# A minibinder at the surface of a bacterial thioredoxin

The starting design was a 92-residue minibinder that laid its β-sheet against a thioredoxin from the Bacteroidota/Chlorobiota group. All structures and binding outcomes described here were computed, not measured.

Target sequence: MEEIKSIDKNGLTLGYFSTPDCNVCKTLKPKVKELLGTRYPEVKFLYVDVSNDRELAAQLNVFAVPTLILFADGKESFRMSRFVGLDELGDKIGRIYNLYF

Starting binder sequence: HNYTEEEGREVYLRLKERFGDYFVRVEERYLKELGWLYSFESPGGLLLIDVHVPEEDGRIVILLDVQVYDPKYERLAREFAEAFEEYVREVQ

On the binder's fourth strand, Asp65 and Gln67 hydrogen-bonded to the target's backbone. Binder Glu41 and Asp50 formed salt bridges with target Arg82, while binder Arg29, Leu31, Leu37 and Ser39 gathered around target Phe83. Binder Leu34 and His52 rested on the helix bearing target Thr27. Below, residues belong to the binder unless identified as the target's.

## The fourth strand and the periphery

The first candidate, Q67E, placed an acid where Gln67 had hydrogen-bonded to the backbone of target Val65. Its predicted binding outlook was negative. Glu67 only grazed target Ala64 and Val65, possibly because a carboxylate cannot donate a hydrogen bond as an amide can.

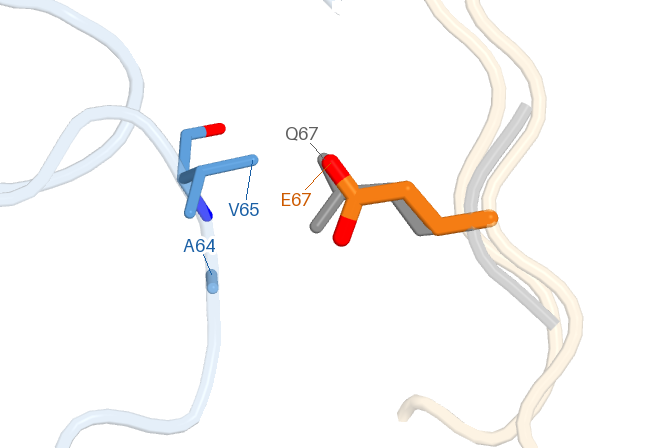
Q67E beside target Ala64 and Val65, with the old side chain gray, the new one orange and target residues blue. Here and below, any dashes link polar atoms that lie close in one sampled model; the description keeps to bonds found in a majority of the models.

D65N neutralized Asp65, which had touched target Cys22 and hydrogen-bonded to the side chain of target Asn23 and the backbone of target Asn23 and Val24. With this edit in place, the binder was predicted to bind worse. Asn65 kept only the contact with target Cys22, suggesting that the backbone NH groups at this helix's start prefer a charged acceptor.

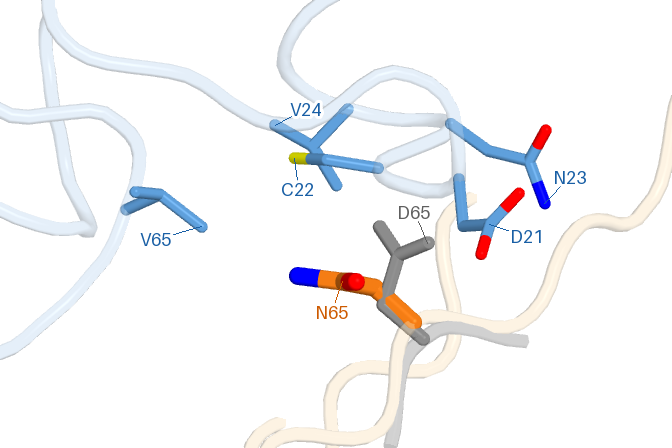
D65N beside target Cys22, Asn23 and Val24.

R89E reversed a charge on the binder's second helix, where Arg89 had no lasting target contact. After the edit, computed affinity matched that of the current lead, still the starting design. Glu89 was equally uninvolved, and the edit was dropped.

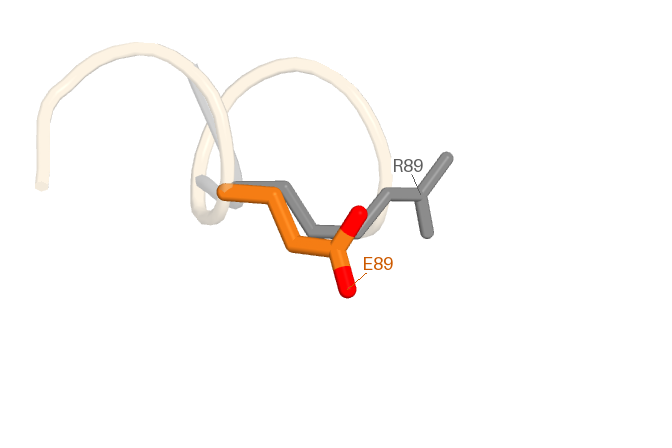
R89E, with no target residue near enough to draw.

## The sheet facing target Arg82 and Phe83

L48Q made a third-strand position polar where Leu48 had leaned against target Arg82. Were it adopted, the target was expected to be held more weakly. Gln48 kept that contact and hydrogen-bonded to the backbone of target Phe63, but Gln67 lost its bond to target Val65, apparently a poor exchange.

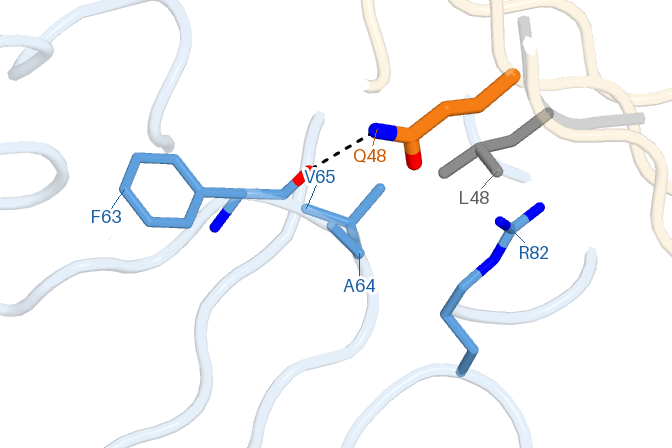
L48Q among target Phe63, Ala64, Val65 and Arg82.

E27D/K32R shortened Glu27, which brushed target Phe83 from the first strand, and replaced Lys32, a loop residue salt-bridged to target Asp87. This variant's modelled binding was on par with the current lead's, and neither edit was kept. Asp27 and Arg32 reproduced the old contacts, presumably because both charges were conserved.

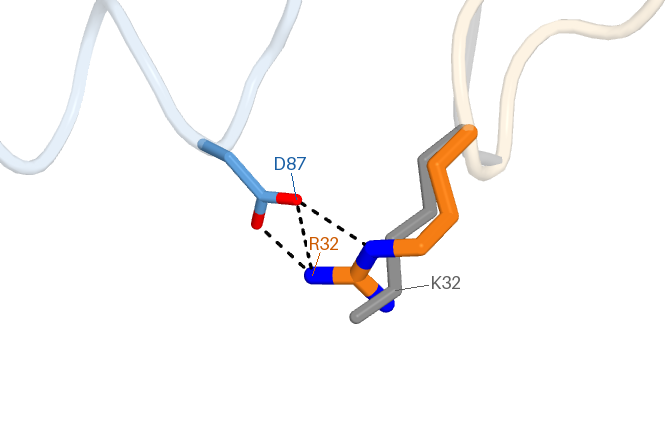
K32R beside target Asp87.

L31P/L48F replaced the leucines lying against target Phe83 and Arg82, respectively. The computed outlook for binding was unfavorable. Phe48 reached target Ala64 as well as Arg82, but Pro31 made no steady contact, and Glu33 came near the like-charged target Asp87. Proline may have distorted the first strand, although the edits' effects could not be separated.

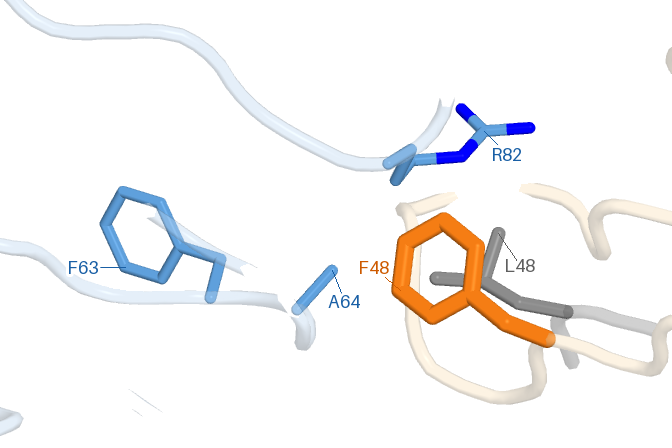
L48F beside target Phe63, Ala64 and Arg82.

L48M offered target Arg82 a flexible, unbranched neighbor in place of leucine. With methionine there, the binder was predicted to bind less well. Met48 preserved the contact, yet Gln67 again lost its bond to target Val65. Leucine's shape, beyond its hydrophobicity, may have supported that bond.

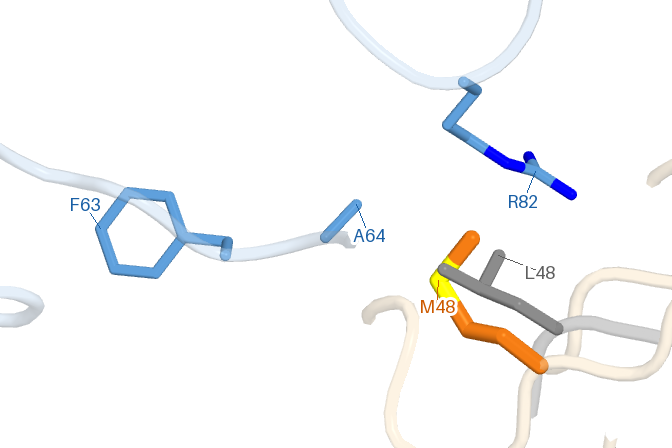
L48M beside target Phe63, Ala64 and Arg82.

## The target helix and the middle of the sheet

H52F removed the ring nitrogens at a third-strand position where histidine rested on target Val24 and Thr27. After this edit, the binder showed a predicted gain in affinity and became the current lead. Phe52 kept both contacts and added target Asn23. Broader nonpolar packing probably outweighed the loss of Glu56's hydrogen bond to target Thr27.

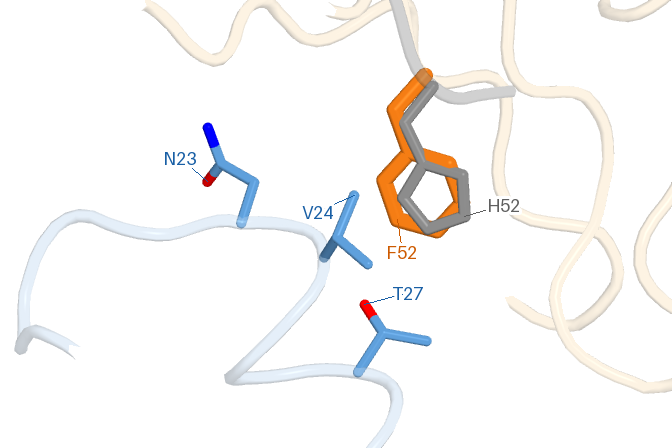
H52F against target Asn23, Val24 and Thr27.

E27V/D65N removed two acids, one skimming target Phe83 and the other hydrogen-bonded to target Asn23 and Val24. If adopted, the pair was expected to loosen the hold on the target. Val27 had no stable contact, and Asn65 again retained only target Cys22. The earlier result for D65N alone suggested that it could account for the decline.

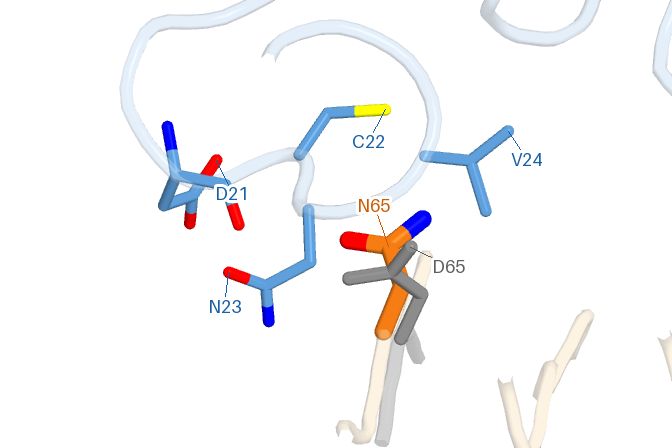
D65N near target Asp21, Cys22, Asn23 and Val24.

S39R put a long cation on the second strand, where serine had touched target Phe83. This variant's predicted binding was level with the current lead's, so serine stayed. Arg39 lay against target Phe83 and the like-charged Arg82, which lost its contacts with binder Leu48 and Asp50 but paired with binder Glu27. Gains and losses seemed to cancel.

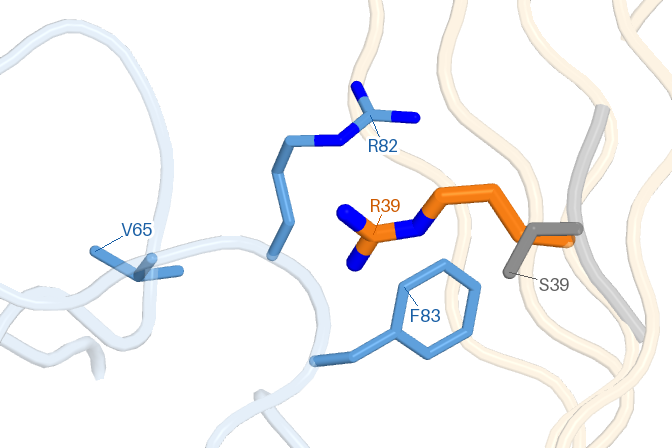
S39R beside target Val65, Arg82 and Phe83.

L34Y/Y69W enlarged second-strand Leu34, then touching target Thr27 and Leu28, and loop residue Tyr69, hydrogen-bonded to the backbone of target Phe63. The predicted outlook was neutral, and the pair was set aside. The old contacts survived, Tyr34 added packing and a backbone hydrogen bond at target Val84, and Trp69 settled against target Phe63. Why these additions brought no gain was unclear.

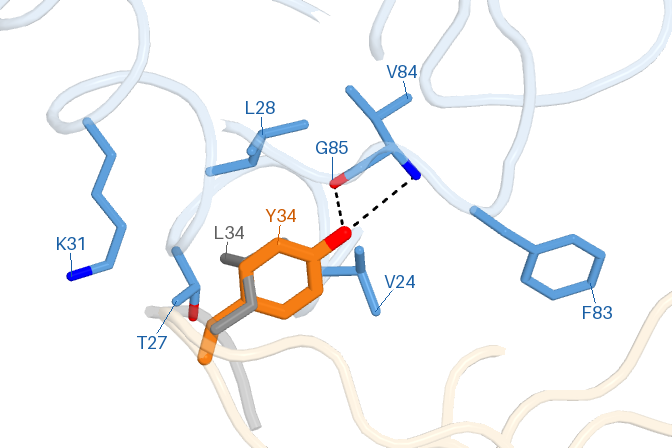
L34Y among target Thr27, Leu28, Lys31 and Val84.

L37I/Y69H altered Leu37, a second-strand neighbor of target Phe83, and the tyrosine bonded to target Phe63. With both in place, the binder was modelled as binding better and became the current lead. Ile37 spanned target Val24 and Phe83, while His69 kept the backbone bond. The β-branched isoleucine may have fitted the strand and surface better, but neither edit was tested alone.

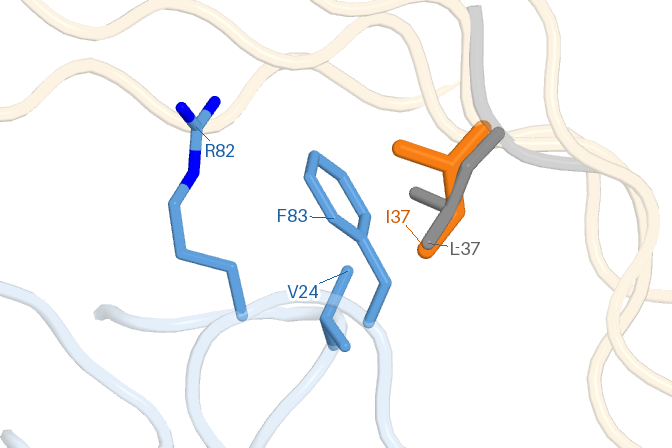
L37I beside target Val24, Arg82 and Phe83.

D50Q/F52Y neutralized the third-strand partner of target Arg82 and added a hydroxyl to the ring covering target Asn23, Val24 and Thr27. Afterward, computed affinity remained near that of the current lead, which was retained. Gln50 made only glancing contacts, whereas Tyr52 kept its packing and hydrogen-bonded to target Thr27, perhaps offsetting the lost salt bridge.

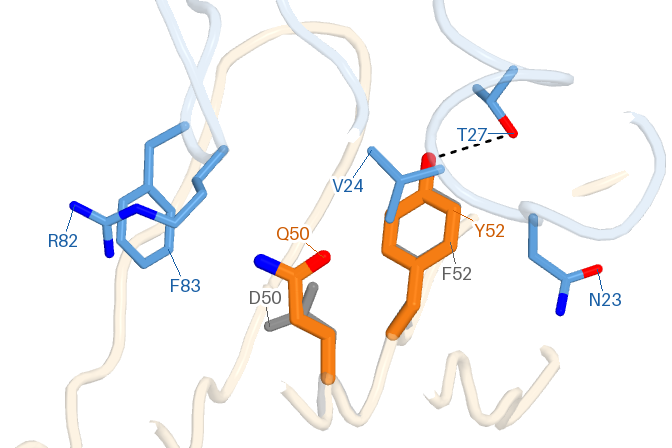
D50Q/F52Y with target Asn23, Val24, Thr27, Arg82 and Phe83.

L34Y/Q67I replaced the leucine against target Thr27, Leu28 and Lys31 and the glutamine bonded to target Val65. Were both adopted, the target was predicted to be held far more weakly. Tyr34 again bonded to the backbone of target Val84, but Ile67 lost glutamine's hydrogen bond, and Ile37 parted from target Val24. Since Tyr34 had been tolerated in another pairing, Q67I was the likelier cause, though it was not isolated.

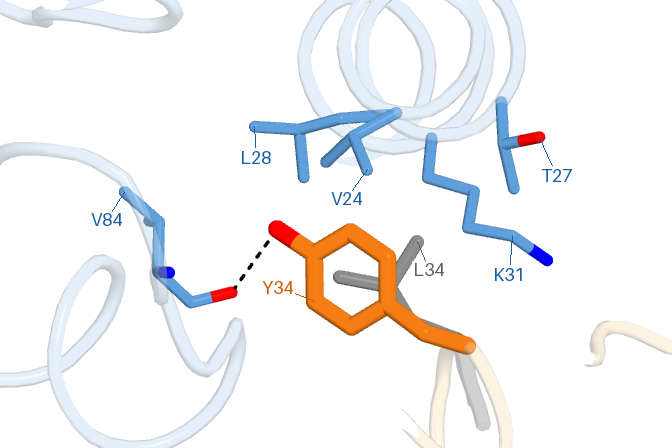
L34Y among target Val24, Thr27, Leu28, Lys31 and Val84.

## The target segment from Arg82 to Asp87

D50F substituted an aromatic ring for the aspartate salt-bridged to target Arg82. Its predicted outlook was strongly negative. Phe50 found no steady partner, and Leu34, Ile37 and Leu48 lost contact with target Lys31, Val24 and Arg82, respectively. Earlier candidates had lost this salt bridge without a net penalty, so the bulky nonpolar ring probably disturbed how the sheet sat.

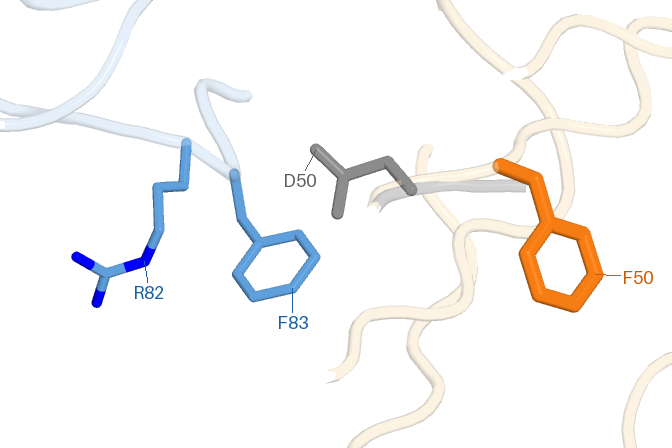
D50F near target Arg82 and Phe83.

S39G removed the serine side chain that touched target Phe83. With glycine in place, the binder was predicted to bind better, and the edit joined the current lead. Gly39 scarcely met target Arg82 and Phe83, but Ile49 gained a backbone hydrogen bond to target Arg82, while Lys32 lost its salt bridge to target Asp87. Glycine may have let the sheet adjust toward the target in a way that serine and arginine did not.

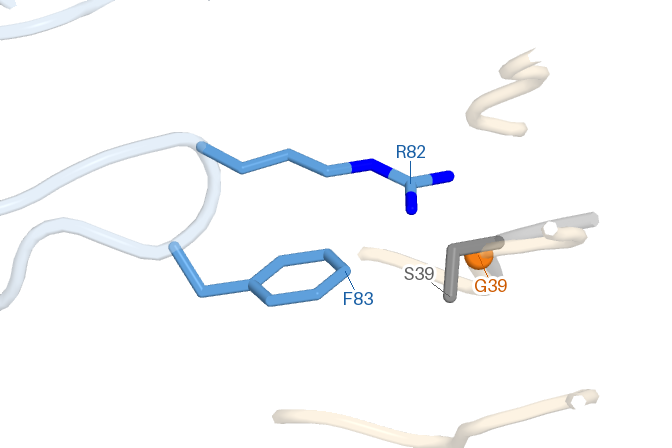
S39G beside target Arg82 and Phe83.

K32R replaced a loop lysine that by then only brushed target Leu86. After the edit, predicted affinity was about equal to the current lead's, and lysine stayed. Arg32 restored the salt bridge to target Asp87, suggesting that this pairing contributed little.

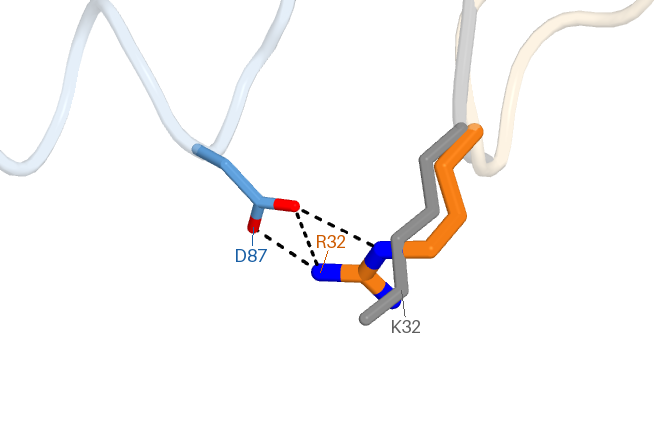
K32R near target Asp87.

## The assembled interface

The best design carried L37I/S39G/H52F/Y69H. It was predicted to bind far better than the starting design, through a confidently modelled interface.

Final binder sequence: HNYTEEEGREVYLRLKERFGDYFVRVEERYLKELGWIYGFESPGGLLLIDVFVPEEDGRIVILLDVQVHDPKYERLAREFAEAFEEYVREVQ

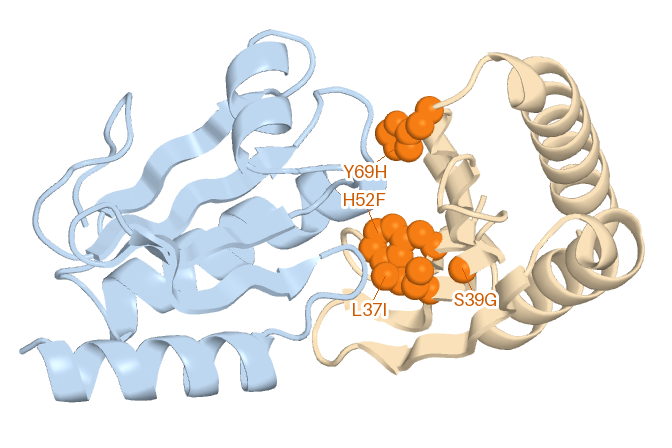
The final complex, with the target pale blue, the binder pale orange and side chains differing from the start as orange spheres.

The predictions favored a binder that satisfied the target's backbone: a carboxylate at position 65 for target Asn23 and Val24, and a glutamine amide at 67 for target Val65. Around target Arg82, they favored leucine at 48, aspartate at 50 and glycine at 39, with Phe40 and Ile49 supplying backbone hydrogen bonds. Nonpolar packing completed the site, through phenylalanine at 52 on the target helix and aliphatic residues at 31, 34 and 37 across target Val24, Leu28 and Phe83.

The predictions argued against neutralizing Asp65, giving up Gln67's hydrogen bond, replacing Leu48 or placing a bulky ring at 50, and less certainly against proline at 31. Extra contacts alone, including a salt bridge to target Asp87, did not ensure tighter predicted binding.